Tuning an antibody Fv against Burkholderia Gp65

The target is Gp65 from Burkholderia, possibly a single domain of it: MSEIACIELSSVPEPLRAIAASRVDDVSGDRLVAFTGCPVIGREADHGEIEFSFPRGVDLRESFIDWMLYWGIPFRVFM

The starting Fv is: VH: QVQLVQSGAEVKKPGASVKVSCKASGYTFTGFDMHWVRQAPGQGLEWMGWINIIFGHTNYAQKVQGRVTMTADTSTSTAYMDLRSLRSDDTAVYYCARGDLFLGLDVWGQGTTVTVSS VL: DIVMTQTPLSLSVTPGQPASISCKSSQSVVYFDTRNLLYWYLQKPGQPPQLLIYEASKRASGVPDRFSGSGSGTDFTLKISRVEAEDVGIYYCMQSLDGPFTFGQGTKVEIK

Backbone model:
Amino acid sequence: MSEIACIELSSVPEPLRAIAASRVDDVSGDRLVAFTGCPVIGREADHGEIEFSFPRGVDLRESFIDWMLYWGIPFRVFM
Amino acid sequence: QVQLVQSGAEVKKPGASVKVSCKASGYTFTGFDMHWVRQAPGQGLEWMGWINIIFGHTNYAQKVQGRVTMTADTSTSTAYMDLRSLRSDDTAVYYCARGDLFLGLDVWGQGTTVTVSS
Amino acid sequence: DIVMTQTPLSLSVTPGQPASISCKSSQSVVYFDTRNLLYWYLQKPGQPPQLLIYEASKRASGVPDRFSGSGSGTDFTLKISRVEAEDVGIYYCMQSLDGPFTFGQGTKVEIK
């Protein structure tokens, strides 16, 4: 039911990639990634992509969209 | 040693404003968000809002919407919370807390007591 | 808003005995079907809150292993296997799935 945003990791500017925090989730095995200034945690997907579940609240969702726009990161949204 | 040090206690009259500072040290200030949480005497914790340090985006709790402004000065690694049109029920200890996406509110300031009385 | 409800609101515990605190959320606090964005804090007398548990069950650095968190979705529990004098204070659960971030009402733990 949640909307999913998907970005190419290669579209994230190198300075943000270099300092991103990451870890492997104990339960799912997913690699989780936190980018500076991004209000939500992503998870690695196939083919060099990062997936995010959109926040349901308008304020967090707008902050997330503004992060992608500020850095020029193209994204796609799926249901 | 990650540390948040807040400004000192304030006594205010109803209708006045208060601005609490929160100086960060021991970490990269722009790498985290800053949240503000208050606690009225004998009461629980109430989240007031947060600021994204890099972009300046803010999200305020409905109860204080319109009366609060959260800002940050990256040159001094200091966050500020300005609460206007004070009422007696704004009497509380005000905390700043560093927001980490994995750990939540992981480091807290020592608190700033704000007393609003006539 | 996601409402967080703690029970009980107060506990008196004999030293060395276990304690258990429940936190229930009005909506699921699970992110991507796996991560519970649920946290536990302890506020000792006269001190700011300190993080104990994140992601429902993971202990923060320096937190003794007598503290354990469990649960998922909407029902969560904090357990203290053997309560010590230094564990006195008010325990809060918090969620960060959606804004506003919200806390439970708090559970005061005392030694009797």

Numbering runs sequentially along each chain shown. Binder residues are marked VH or VL, and unmarked residues belong to the target.

The site spans strands, loops and a helical stretch. L32, A34, P39 and I41 offer a hydrophobic surface, bordered by positive R23 and negative D25 and D26. The helical side presents D59, L60, D66 and the aromatic W67, Y70 and W71.

All structures and binding outcomes here are computed, and none is measured. Each step alters the baseline, meaning the best design so far, and is compared with it.

1. VL Y54, a framework residue, only grazes R23. What does VL Y54D do, putting an acid near that arginine? The variant is predicted to bind worse and is set aside. Its placement on the target is uncertain, so contacts cannot explain the loss, though the tyrosine may help support the neighbouring loops.

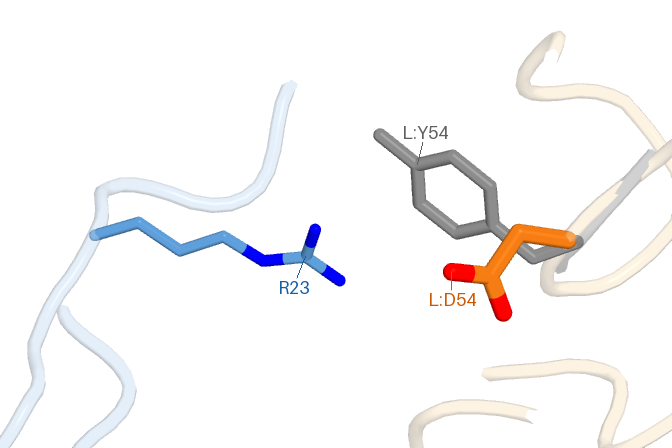
VL Y54D near R23, laid onto the baseline pose, with the old side chain gray, the new one orange and the target blue. Here and below, any dashes link polar atoms that lie close in one sampled model; the text goes by what most predictions agree on, which may be fewer bonds.

2. VH F55 in CDR-H2 rests against G37, W67, Y70 and W71, while VL D98 in CDR-L3 touches R56 and hydrogen-bonds to the G57 backbone. How does VH F55S/VL D98S fare? It is predicted to bind far worse, and the baseline stays. No reliable complex emerges. Serine is probably too small and polar to cover the aromatic patch, but either substitution could be responsible.

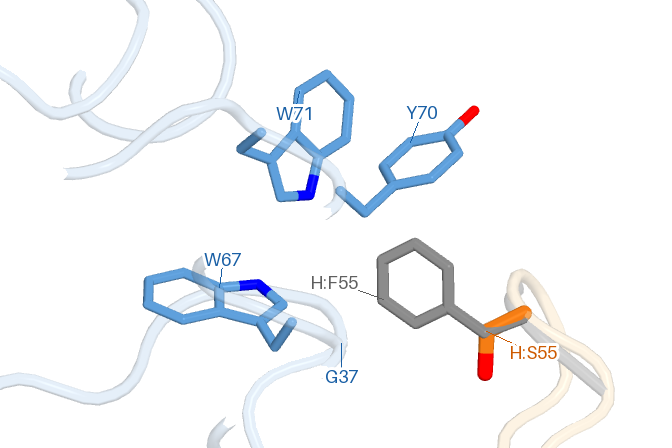
VH F55S laid onto the baseline pose, with G37, W67, Y70 and W71.

3. VL K58 in CDR-L2 forms a salt bridge with D26 but lies near the like-charged R23, and VL D98 holds the G57 backbone. What comes of VL K58Y/D98E? Predicted binding is about the same, so neither is kept. The tyrosine lies against D26 and hydrogen-bonds to it, while the glutamate loses the backbone bond and just brushes R56. Some packing on P39, W71 and S28 also disappears. Gains and losses may cancel.

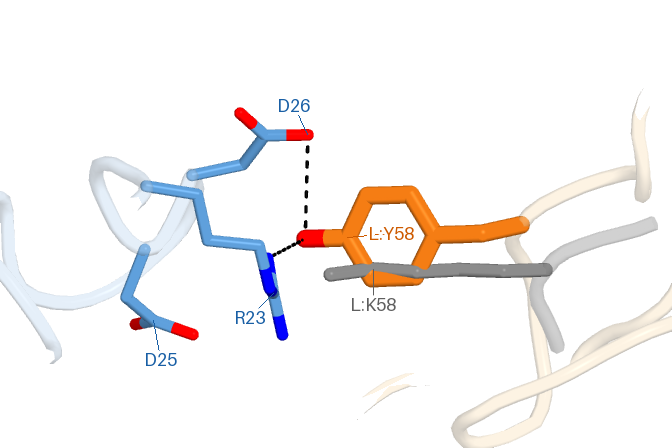
VL K58Y with R23, D25 and D26.

4. VH L101 in CDR-H3 sits on A34, P39 and I41, and VL F32 in CDR-L1 nestles among I4, R43, E51, F52 and S53. What happens with VH L101M/VL F32Y? The pair is predicted to bind far worse and is dropped. With no dependable structure, the cause stays open. Both substitutions are chemically mild, which suggests that at least one position is particular about shape or polarity.

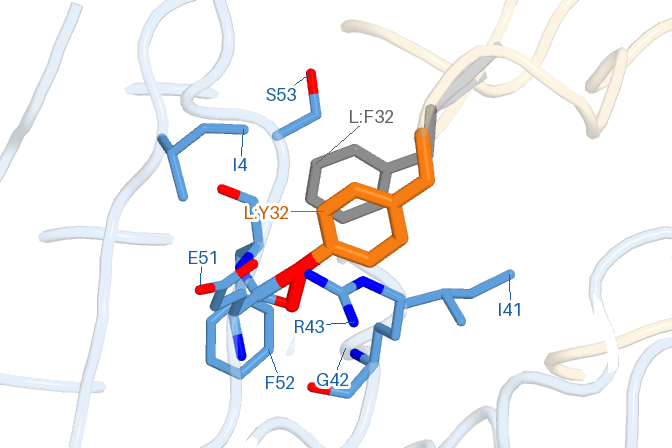
VL F32Y among I4, R43, E51, F52, S53 and their neighbours.

5. VL F101 in CDR-L3 makes only glancing contact with L60. Does VL F101M matter? It does: the variant is predicted to bind worse, leaving the baseline in place. The methionine's contacts cannot be assigned with confidence. Perhaps the ring braces the loop or the junction of VH and VL.

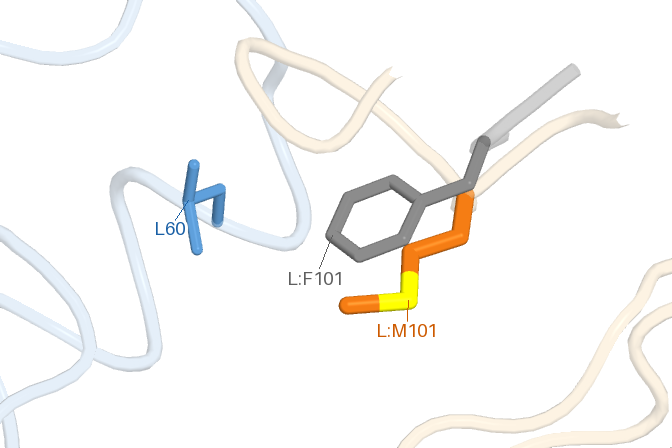
VL F101M beside L60.

6. VL R35 in CDR-L1 leans on L32, with its positive charge close to R23. What is the effect of VL R35I? This design is predicted to bind far better and becomes the baseline. Isoleucine keeps the L32 contact, and neighbouring VL T34 gains a hydrogen bond to D25 and packing against V27. Removing the repulsion while retaining a hydrophobic surface probably lets the loop settle onto the target.

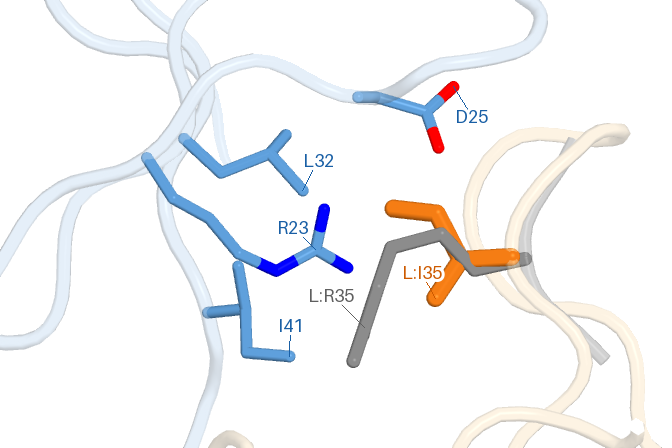
VL R35I with R23, D25, L32 and I41.

7. VH F102 in CDR-H3 covers A21, R23, L32, A34 and I41, and VL E55 in CDR-L2 forms a salt bridge with R23 while lying near acidic D25. Where does VH F102S/VL E55Y lead? The result is predicted to bind far worse and is discarded. It has no trustworthy pose. Losing the ring on the hydrophobic surface and losing the charge pair are both plausible causes, which this step cannot separate.

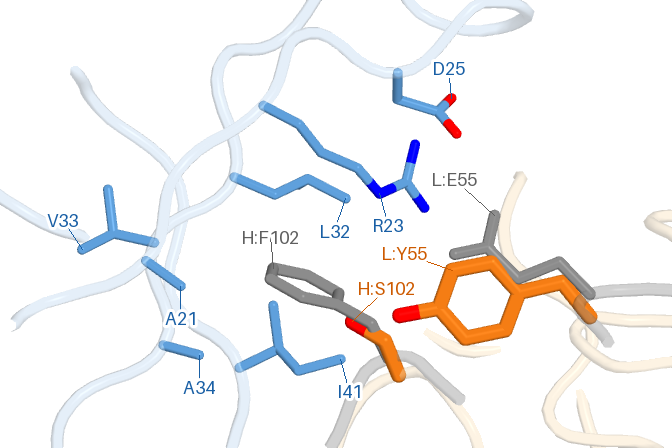
VH F102S/VL E55Y with A21, R23, D25, L32, A34 and I41.

8. VL T34 now hydrogen-bonds to D25 and touches V27. How does VL T34A compare? Alanine is predicted to bind worse, so threonine stays. The smaller side chain merely skims D25, S28 and D30. It lacks a hydroxyl for D25 and the reach to meet V27, which likely accounts for the difference.

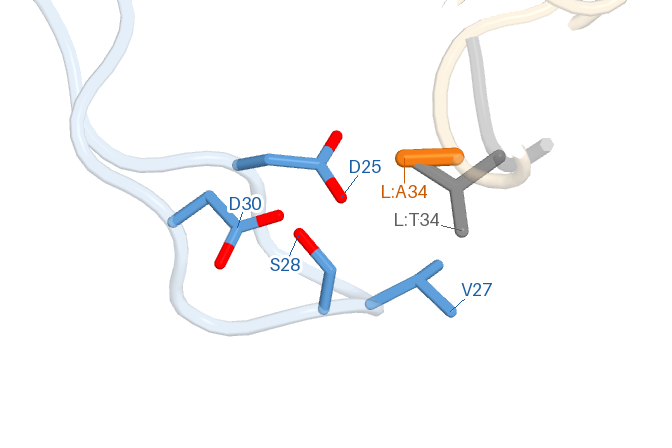
VL T34A with D25, V27, S28 and D30.

9. VL L97 in CDR-L3 lightly brushes L60. What follows from VL L97D? The prediction hardly moves, and leucine is retained. The aspartate does form a salt bridge with R56. Such a pair may earn little if it only repays the cost of drawing both charges away from water.

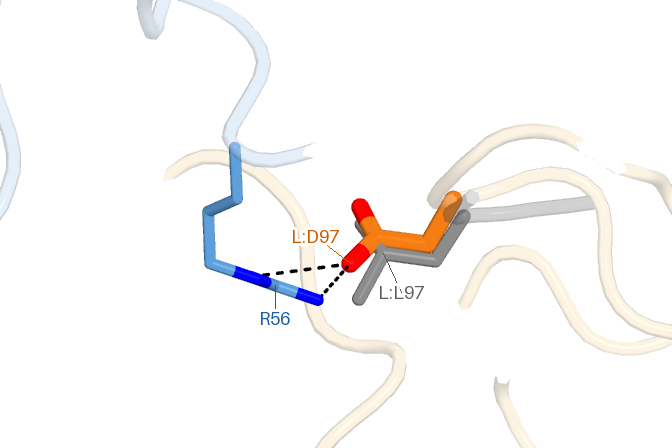
VL L97D beside R56.

10. In the current baseline, VH L101 fits against A34, P39, V40 and I41. How does the target receive VH L101Y? The variant is predicted to bind worse and is not carried forward. Tyrosine contacts A34, F35 and T36 and hydrogen-bonds to the G37 backbone, but gives up P39, V40 and I41. The ring seems too large for leucine's niche, and the new bond apparently does not compensate.

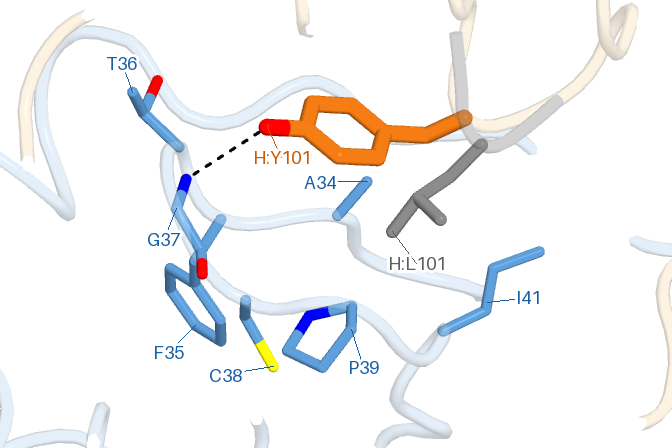
VH L101Y with the stretch from A34 to P39, and I41.

11. VH F55 still lies against G37, W67, Y70 and W71, and VL K58 still pairs with D26 near R23. What does VH F55I/VL K58Y bring? The combination is predicted to bind better, and both substitutions enter the baseline. Isoleucine meets D66, W67 and Y70, while tyrosine contacts and hydrogen-bonds to D26. Nearby, VH I54 reaches Y70, and VH H57 touches E62 and hydrogen-bonds to D66. VL E55 no longer sits close to D25. A better CDR-H2 fit and less repulsion may both contribute, but neither substitution is tested alone.

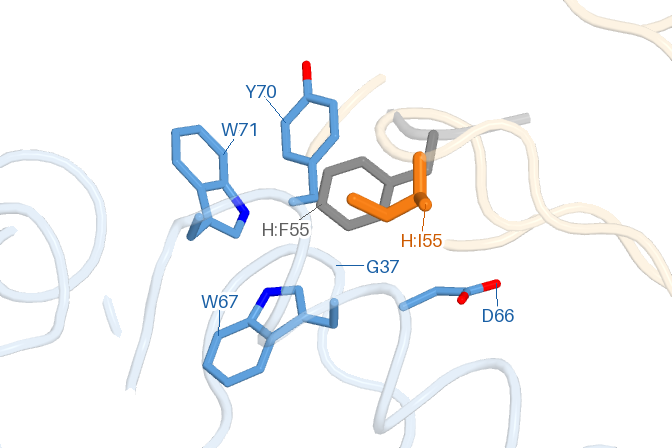
VH F55I with G37, D66, W67, Y70 and W71.

12. VH N59 in CDR-H2 rests on the target's D59, which VL G99 in CDR-L3 scarcely reaches. What results from VH N59S/VL G99P? It is predicted to bind about as well as the baseline, which stands. Serine keeps the D59 contact and adds a hydrogen bond, and proline lies against D59 and L60. However, VH I54 leaves T36 and VH H57 loses its bond to D66, possibly offsetting those gains.

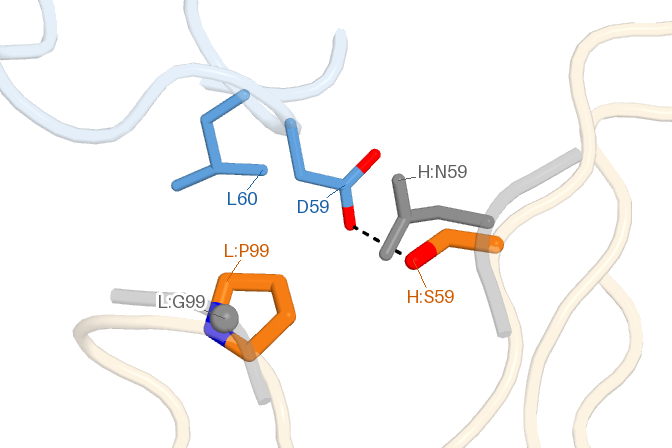
VH N59S/VL G99P with D59 and L60.

13. VL T34 engages D25 and V27, and VL I35 sits on L32. How does VL T34H/I35D turn out? This pair is predicted to bind worse, so both old residues remain. Histidine touches V27 and S28 without the D25 hydrogen bond. Aspartate gives up L32 for a salt bridge with R23, but also approaches D25. Either substitution may be at fault, though it is instructive that both charges tried at VL 35 meet a like charge on the target.

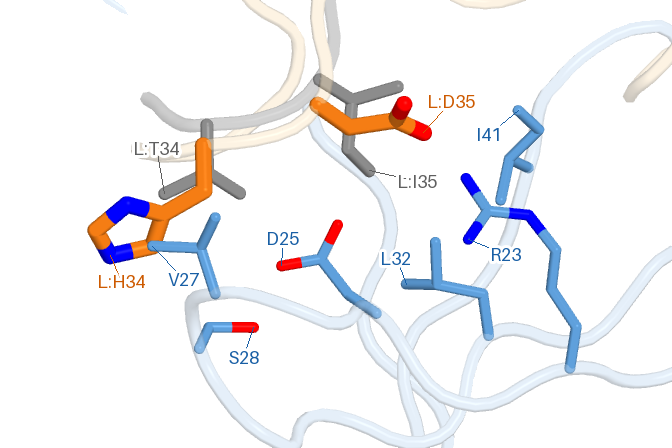
VL T34H/I35D with R23, D25, V27, S28 and L32.

14. VH G31 in CDR-H1 just skirts T36, as VL L97 does L60. What does the added bulk of VH G31V/VL L97F do? Predicted binding is essentially unchanged, and neither is adopted. Valine only grazes I19 and T36, and phenylalanine remains at the fringe of L60. Packing elsewhere shifts in both directions. These positions seem too peripheral for bulk to count.

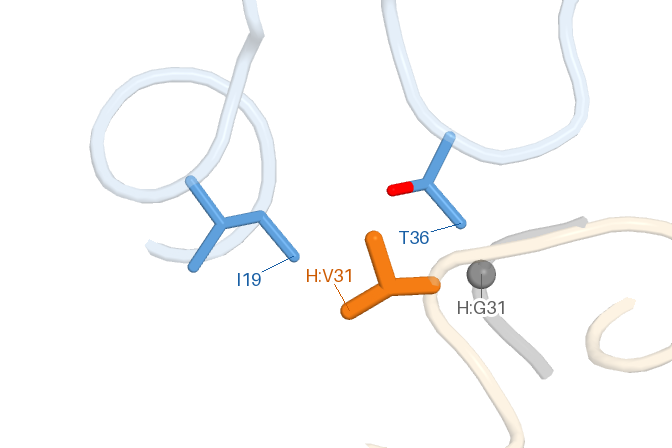
VH G31V with I19 and T36.

15. VL G99 has no side chain and only faint contact with D59. What happens with VL G99L? The design is predicted to bind better and takes over as the baseline. Leucine settles against D59 and L60, and VH H57 gains packing on D66. Filling a gap beside the helix is a likely reason. Proline reaches the same residues in step 12 without a net gain, so its shape or its partner substitution may matter there.

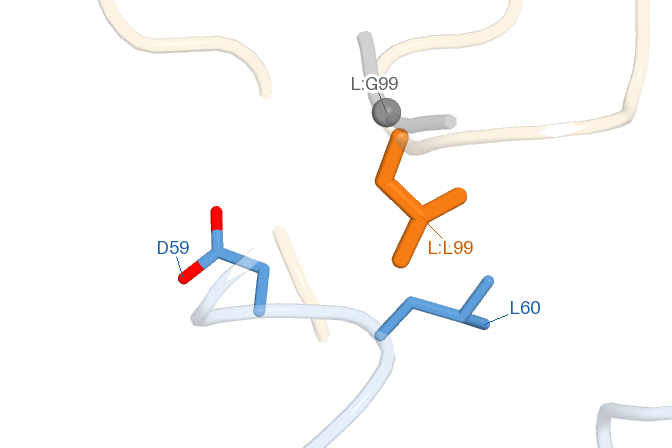
VL G99L with D59 and L60.

The best design overall carries VH F55I and VL R35I/K58Y/G99L, and it is predicted to bind far better than the start. Its sequence is: VH: QVQLVQSGAEVKKPGASVKVSCKASGYTFTGFDMHWVRQAPGQGLEWMGWINIIIGHTNYAQKVQGRVTMTADTSTSTAYMDLRSLRSDDTAVYYCARGDLFLGLDVWGQGTTVTVSS VL: DIVMTQTPLSLSVTPGQPASISCKSSQSVVYFDTINLLYWYLQKPGQPPQLLIYEASYRASGVPDRFSGSGSGTDFTLKISRVEAEDVGIYYCMQSLDLPFTFGQGTKVEIK

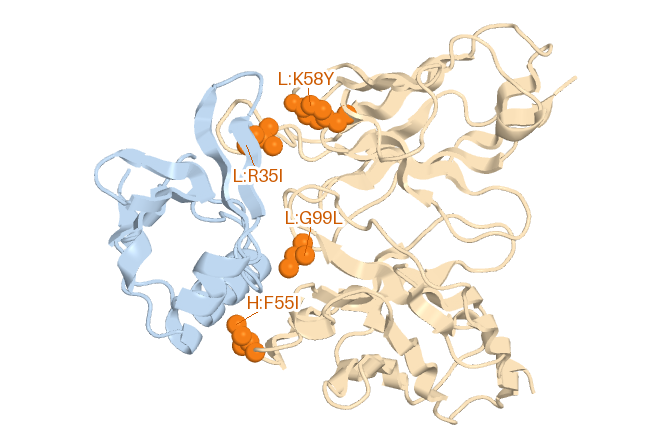
The whole final complex, with the target pale blue, the binder pale orange and side chains that differ from the start as orange spheres.

The predictions favor a hydrophobic centre, with VH L101 and VH F102 covering the surface around A34 and I41. Beside them, VL Y31 hydrogen-bonds to the I41 and S53 backbones, and VL F32 supplies a ring near F52. Toward the helix, they favor aliphatic side chains: leucine at VL 99 and, at least alongside VL Y58, isoleucine at VH 55. VH N52 and VH H57 add hydrogen bonds to G37 and D66.

Along the mixed charges of R23, D25 and D26, the favored residues are mostly neutral: a hydrophobic VL I35, and hydroxyl-bearing VL T34 and VL Y58. VL E55 provides the salt bridge to R23.

The predictions argue against charge at VL 35, especially arginine, against tyrosine at VH 101, and against removing the hydroxyl at VL 34. They also counsel caution with serine at VH 55 or VH 102, although each is tried only in a pair. The rings of VL Y54 and VL F101 are worth keeping despite their slight contact, and a new salt bridge or hydrogen bond is not by itself enough to improve predicted binding.